Reshaping a nanobody against a Sphingobacteriaceae sulfurtransferase

The site on this sulfurtransferase posed a problem of mixed chemistry. Its helices presented phenylalanine, leucine, valine and alanine side chains among lysines, acidic residues and a loop histidine. A binder had to cover the nonpolar surface while leaving the polar groups with partners or access to water. All structures and effects on binding described here came from computational prediction, and none was measured.

Target sequence: MKQLILGVLLLFTLEAVMAQEKTTNLLPFETFEKKLLAAGPDPQILDARSEEEFIQNHVKGALNVSDEKQFKSIVSKLRKEAPVFIYSIGNGRSAKLAAVLRALHFKEVYEFPGGLSKWIAQGKPVESTVGDGLSLAGFNEQITSEKLVLVDVGSRYCGGCKKLKPIVEKLAEENKDKLKLVNIEAYDNKQLTKALAVDALPTLILYKGKEVVWKKHGLSSEEEILTELNKHKI

Starting nanobody (VHH): EVQLQASGGGLVQPGGSLRLSCAASGITSSILAMSWYRQAPGKQREVVATILSDGITSYQDSVEGRFTISRDMAKNTVYLQMNSLKPEDTAVYFCNAVTFRGGLDEYWGQGTQVTVSS

Predicted structure:
Amino acid sequence: MKQLILGVLLLFTLEAVMAQEKTTNLLPFETFEKKLLAAGPDPQILDARSEEEFIQNHVKGALNVSDEKQFKSIVSKLRKEAPVFIYSIGNGRSAKLAAVLRALHFKEVYEFPGGLSKWIAQGKPVESTVGDGLSLAGFNEQITSEKLVLVDVGSRYCGGCKKLKPIVEKLAEENKDKLKLVNIEAYDNKQLTKALAVDALPTLILYKGKEVVWKKHGLSSEEEILTELNKHKI
Amino acid sequence: EVQLQASGGGLVQPGGSLRLSCAASGITSSILAMSWYRQAPGKQREVVATILSDGITSYQDSVEGRFTISRDMAKNTVYLQMNSLKPEDTAVYFCNAVTFRGGLDEYWGQGTQVTVSS
Repeated sequence: MKQLILGVLLLFTLEAVMAQEKTTNLLPFETFEKKLLAAGPDPQILDARSEEEFIQNHVKGALNVSDEKQFKSIVSKLRKEAPVFIYSIGNGRSAKLAAVLRALHFKEVYEFPGGLSKWIAQGKPVESTVGDGLSLAGFNEQITSEKLVLVDVGSRYCGGCKKLKPIVEKLAEENKDKLKLVNIEAYDNKQLTKALAVDALPTLILYKGKEVVWKKHGLSSEEEILTELNKHKI
Repeated sequence: EVQLQASGGGLVQPGGSLRLSCAASGITSSILAMSWYRQAPGKQREVVATILSDGITSYQDSVEGRFTISRDMAKNTVYLQMNSLKPEDTAVYFCNAVTFRGGLDEYWGQGTQVTVSS
């Protein structure tokens, strides 16, 4: 029993140490939501992303802290005794901003667990400056092809999506005689993303005609994608 | 990037004094804040004092009045003057810098041990 526990603890502690350097002090999502709701109708919410990202969409009432001038202006007006809720795409930049607020002795500082990426993936609301996005009918036109159609449902706000995008673009160019790439920005196409039953990013969907022949969430290797393309030669 | 070199720890009797130094090098013009943290055995790391690029300072309640954070702008060095030291100040002290250049980045120096004998 001790040896089994020690072996499991060593494996968990190594993985936890690596994860903890990037995600320390995160609440479970449900607990975070309760904290946010309990803060009342005007919670102190900070967006640690770029100004360009903030303009595209953001949590209602969030203030963007994208440079030093904004930091000085916004942080001086925050109430140190009230909670502050912080997000970025994931928990990279928001963790750094949270650390600074704690160093300034803010009493309660919480990051959005999983960042804006998880918030959106959980169907939570954001304000957006873009319209309704591509209709299902418009999407069906884009996937109508004599070629196989690879749909990359992703986002500029998603780290895994940023890694996947150059892979799928390379494959599409190298196989342009038999493959068409369709990129969907999930944040600009919320209704379509829901209609496609995409609940995690990135998601790849391979169409042959109008039939889905492969669907996978998460990062895929070039070899994995090419294997699937070869299964469905036209 | 920013590199931090902390020094000045040691063994001191209760009521004594130490001065910690943290020298910053690299791209230091983007430093927004520098802080001293400490970690006592079996405890979580905690912020002790912070100085902003505009000179505003902030202190943990337990050290306010005894510790002073200051900055030598010419040397890119931040100091923590620790007076009236107590056994509970015994910890590894870490220097931290936060930069804001296209976004926030955080940098840590190696720890320096402070021991206040009881």

Residues are numbered sequentially along each chain, not by an antibody scheme. In the starting model, binder Leu32 in CDR1 and Phe100 in CDR3 lay against target Glu68 and Phe71. CDR2 met target Ala103, Leu104 and His105, while binder Leu104 and Asp105 in CDR3 engaged target Lys96. Each mutant was built on and compared with the best design so far, called the parent sequence.

E106Q, in CDR3, was predicted to bind far more tightly and became the parent sequence. Both glutamate and glutamine only grazed target Lys96 and Ala99, so local contacts did not explain the benefit of removing the charge. Elsewhere, binder Ser58 gained a hydrogen bond to the backbone of target Leu104, and the backbone of binder Gln60 gained one to target His105, while binder Ser53 lost its bond to target Glu68.

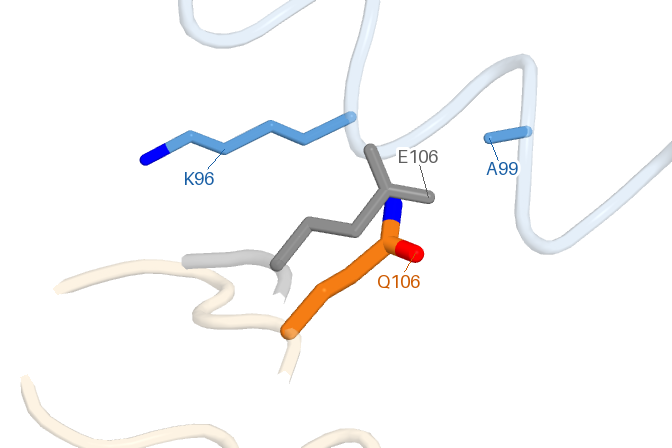
E106Q beside target Lys96 and Ala99, with the old side chain gray, the new one orange and target residues blue. Only one of the repeated predictions is pictured each time, with dashes for its possible hydrogen bonds; the discussion ignores those that don't recur across predictions.

S58V, in CDR2, gave a predicted loss. Serine had hydrogen-bonded to target His105 and the backbone of target Leu104. Valine, which has no hydroxyl, rested against His105 and bonded to it through the main chain, but no longer engaged Leu104. The bond from binder Gln60 also disappeared. A small polar side chain seemed better suited to this edge.

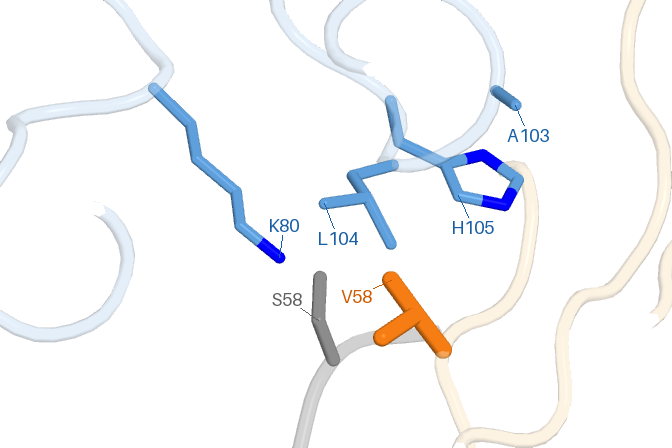
S58V with target Lys80, Ala103, Leu104 and His105.

T50H/S58E/Y59L/V98F came out far behind in the prediction, with no reliable binding arrangement. In the parent, CDR2 residues Thr50 and Ser58 had bonded to the target backbone at Ala103 and Leu104, Tyr59 had brushed target His105, and Val98 in CDR3 had touched target Val100. Larger side chains at 50, 58 and 98 may have crowded the interface, though no single change could be blamed.

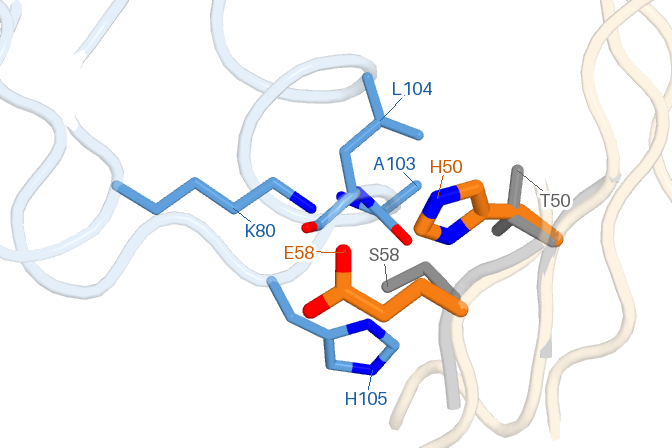
S58E and T50H overlaid on the parent pose, with target Lys80, Ala103, Leu104 and His105.

For S35T/T50H, predicted affinity was much lower, and the complex was again poorly defined. Ser35 in CDR1 had sat just within reach of target Ala103, whose backbone was the partner of binder Thr50. The shared T50H cast suspicion on a ring replacing that small hydroxyl side chain, but it was never tested alone.

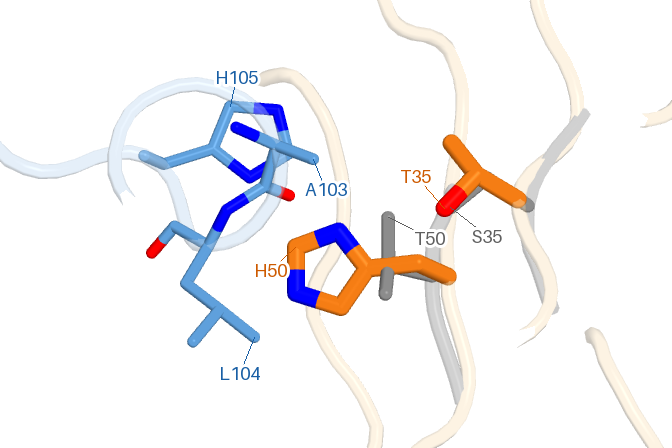
T50H and S35T overlaid on the parent pose, with target Ala103, Leu104 and His105.

L32A/S53D was predicted to be very harmful and left the binder's position uncertain. Binder Leu32 had covered target Glu68 and Phe71, and Ser53 in CDR2 had bonded to target Lys72. Alanine offers much less nonpolar surface, and aspartate, although a plausible partner for lysine, might have been repelled by Glu68.

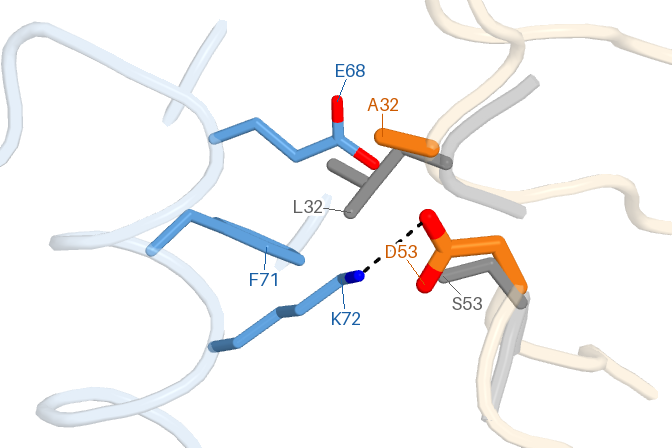
L32A and S53D with target Glu68, Phe71 and Lys72.

S30Q/L32I, both in CDR1, was predicted to be harmless but no improvement, so the parent sequence stayed. Isoleucine preserved the packing against target Glu68 and Phe71. Gln30 gave up the serine's hydrogen bond to Glu68, while the backbone of binder Tyr59 gained one to target His105. Position 32 appeared to accept another aliphatic residue of the same size.

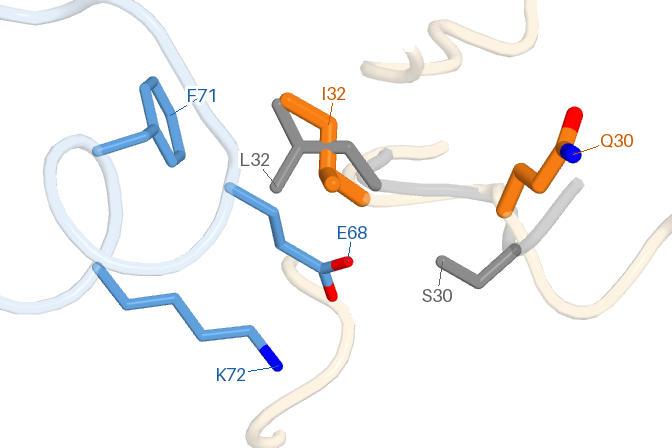
L32I and S30Q with target Glu68, Phe71 and Lys72.

Y59G/F100L brought a large predicted loss, and no dependable complex emerged. Binder Tyr59 had made little contact, whereas Phe100 had spread across target Ser66, Asp67, Glu68 and Phe71. Leucine may have been a poor substitute for that flat ring, although glycine could also have loosened CDR2.

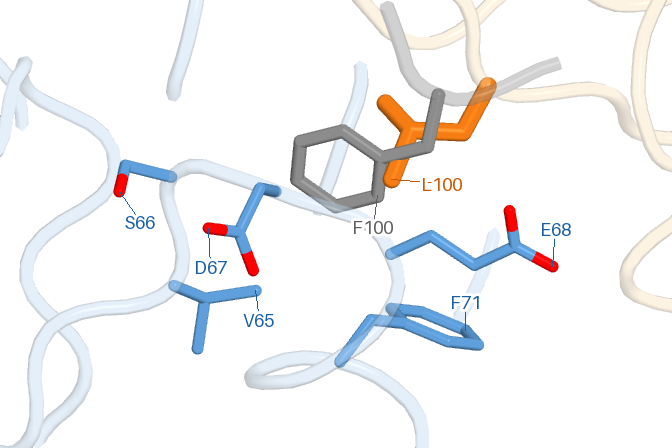
F100L with target Val65, Ser66, Asp67, Glu68 and Phe71.

L32Y/L104Y was predicted to bind far more weakly, without a trustworthy pose. Binder Leu32 had lain on target Glu68 and Phe71, and binder Leu104 had packed against target Lys96 and Leu97 while its backbone bonded to Lys96. Tyrosine was perhaps too long and rigid for one or both places.

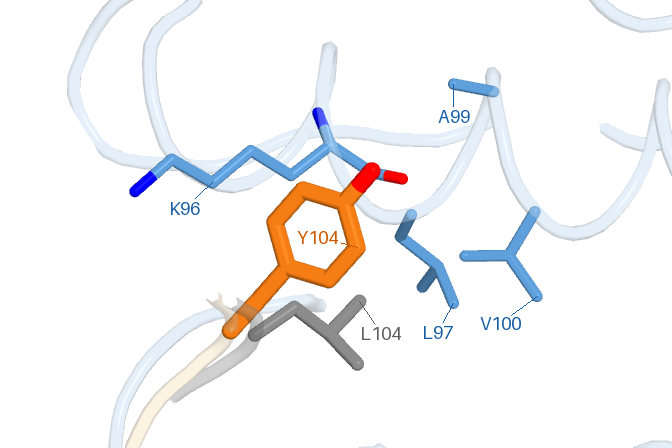
L104Y overlaid on the parent pose, with target Lys96, Leu97, Ala99 and Val100.

F100Y came out far behind in the prediction. Adding only a hydroxyl to the ring that had covered target Ser66 to Glu68 and Phe71 left the model unable to place the binder with confidence. The likely inference was a close fit, with no room or partner for the extra polar group.

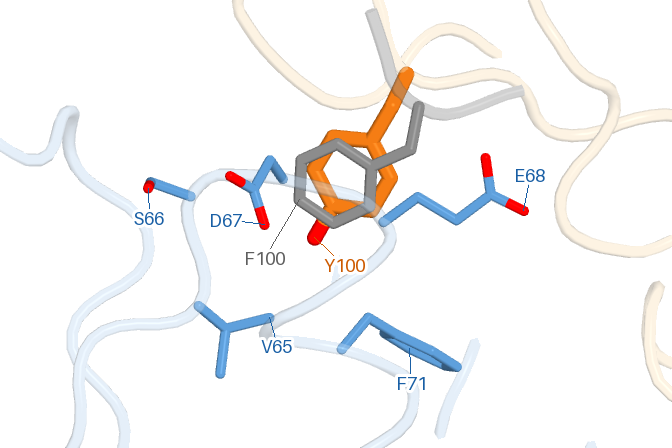
F100Y with target Val65, Ser66, Asp67, Glu68 and Phe71.

With S53L, predicted affinity was sharply lower and the docking uncertain. Leucine could not reproduce the serine's hydrogen bond to target Lys72, and it would have put nonpolar bulk near both that lysine and target Glu68. A small, neutral, polar residue seemed the better match.

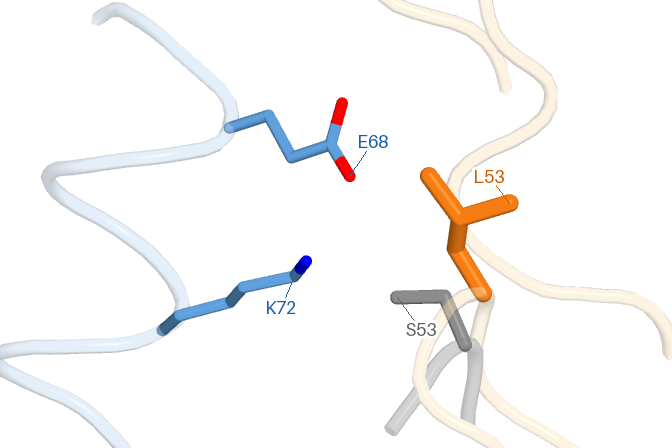
S53L with target Glu68 and Lys72.

S35F was predicted to be strongly harmful, yielding no convincing pose. The serine had made only faint contact with target Ala103, but that need not have meant spare room. A phenyl ring may have collided with the target or with neighboring binder residues.

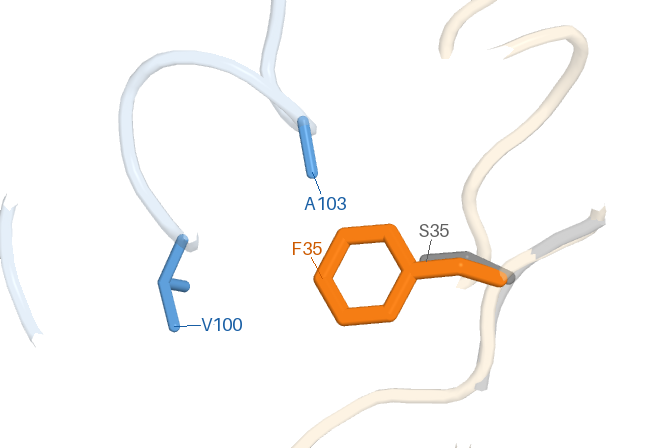
S35F overlaid on the parent pose, with target Val100 and Ala103.

I56T/V98A gave a predicted gain and became the parent sequence. Position 56 in CDR2 had no persistent target contact before or after. Alanine at 98 only skimmed target Val100, where valine had packed, and binder Ser53 recovered its bond to target Glu68. Trimming the side chain may have let the loops settle, but the two contributions could not be separated.

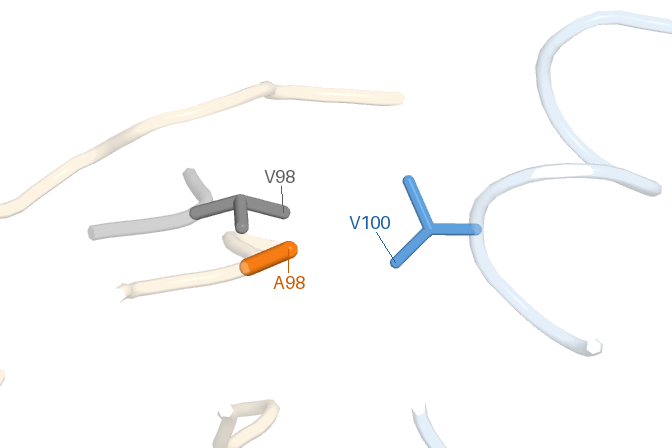
V98A with target Val100.

Y59S/Y107F was predicted to bind more weakly. Serine at 59, like tyrosine, scarcely reached target His105, and neither residue at 107 in CDR3 held a target contact. However, binder Phe100 lost its packing against target Val65, and binder Leu104 lost its backbone bond to target Lys96. One or both tyrosines may have supported the loops indirectly.

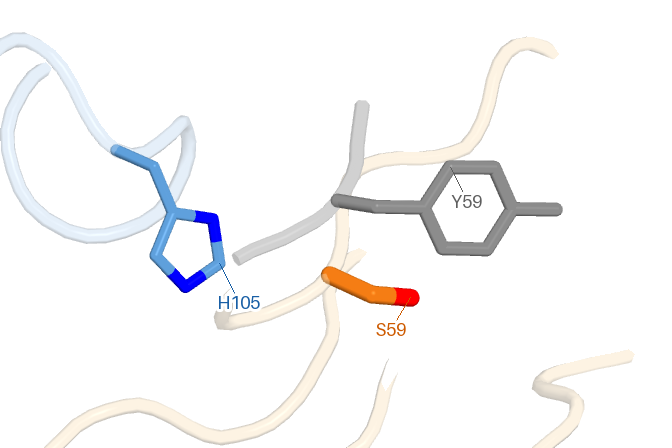
Y59S with target His105.

I31T/L32G/Y59E/Y107P produced a large predicted loss and an unresolved binding mode. Of the replaced residues, only Leu32 had packed substantially, against target Glu68 and Phe71. Ile31 had grazed target Glu68, Tyr59 had grazed target His105, and Tyr107 had no lasting contact. Removing the side chain at 32 was a plausible cause, as was backbone distortion from glycine or proline.

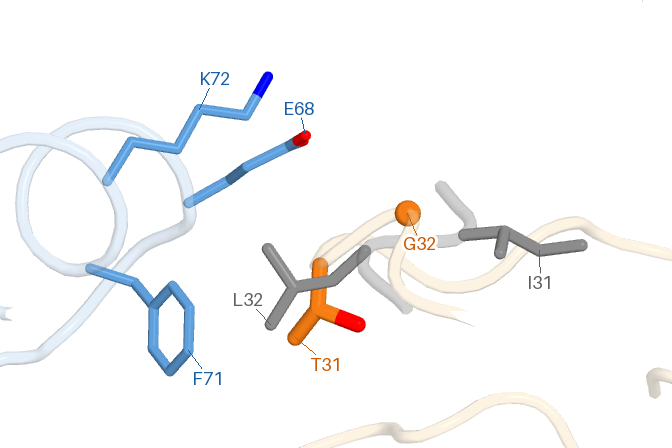
L32G and I31T overlaid on the parent pose, with target Glu68, Phe71 and Lys72.

L32I/A33L/M34I/L52Q came out ahead in the prediction and became the parent sequence. In CDR1, Ile32 kept the packing on target Glu68 and Phe71, Leu33 reached target Leu104 as alanine had not, and position 34 stayed out of contact. Gln52 in CDR2 lay against target Leu104, as leucine had. The binder shifted, with Ser53 losing its bond to target Glu68 and Ser58 its contacts with target Leu104. New nonpolar cover from Leu33 may have outweighed those losses, though this change was not isolated.

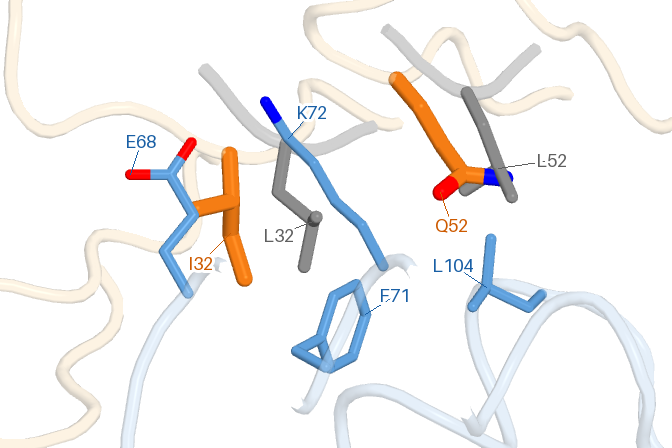
L32I and L52Q with target Glu68, Phe71, Lys72 and Leu104.

Q52L/Y59H/F100K/D105E was predicted to bind much more weakly, with no credible pose. Leucine at 52 had been accommodated against target Leu104 in earlier parents, and Tyr59 had been peripheral. More likely causes were a flexible, charged lysine replacing the ring against target Phe71, or glutamate lengthening the side chain that had formed a salt bridge with target Lys96.

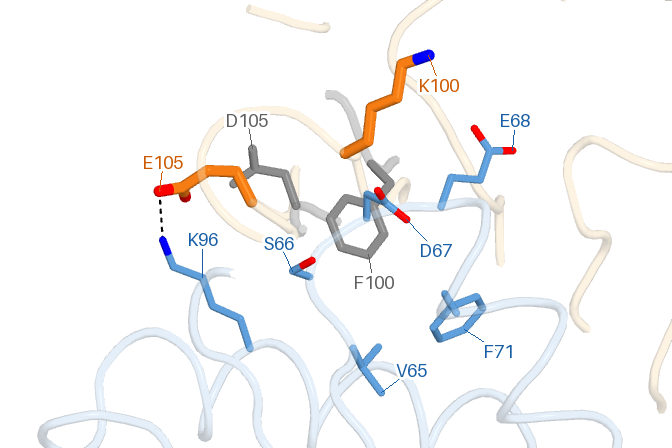
F100K and D105E with target Val65, Ser66, Asp67, Glu68, Phe71 and Lys96.

The best design overall carried L32I/A33L/M34I/L52Q/I56T/V98A/E106Q. It was predicted to bind far more tightly than the starting nanobody, although its modelled interface was only moderately certain.

Final sequence: EVQLQASGGGLVQPGGSLRLSCAASGITSSIILISWYRQAPGKQREVVATIQSDGTTSYQDSVEGRFTISRDMAKNTVYLQMNSLKPEDTAVYFCNAATFRGGLDQYWGQGTQVTVSS

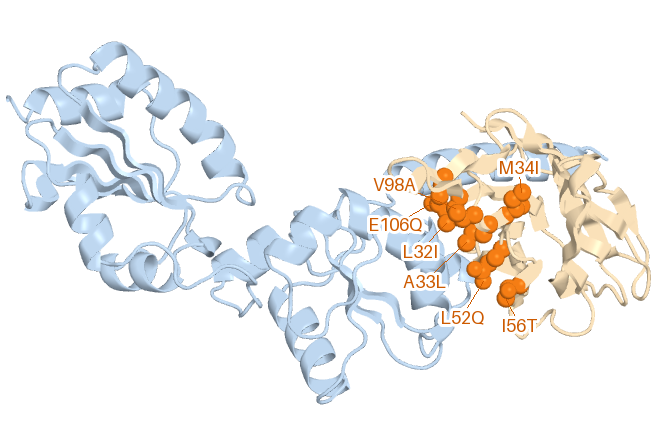
The whole final complex, with the target pale blue, the binder pale orange and side chains that differ from the start as orange spheres.

For this target, the predictions favored phenylalanine at binder position 100 and leucine or isoleucine at 32, together covering target Glu68 and Phe71. The best design also placed Leu33 and Gln52 against target Leu104, and binder Leu104 against target Lys96, Leu97 and Val100. Around this packing, the small hydroxyl residues Thr50 and Ser58 bonded to the target's Ala103 backbone and His105, respectively. In the framework, Val47 lay against those same target residues and the Gln60 backbone bonded to His105. Binder Asp61 and Asp105 formed salt bridges with target Lys107 and Lys96.

The predictions also favored neutral glutamine over glutamate at 106 and, as a pair, Thr56 with Ala98. They argued against tyrosine at 100, phenylalanine at 35, and nonpolar replacements for the serines at 53 and 58. Histidine at 50, very small or aromatic residues at 32, and replacements for Tyr59 also looked unfavorable, though only in combination with other changes.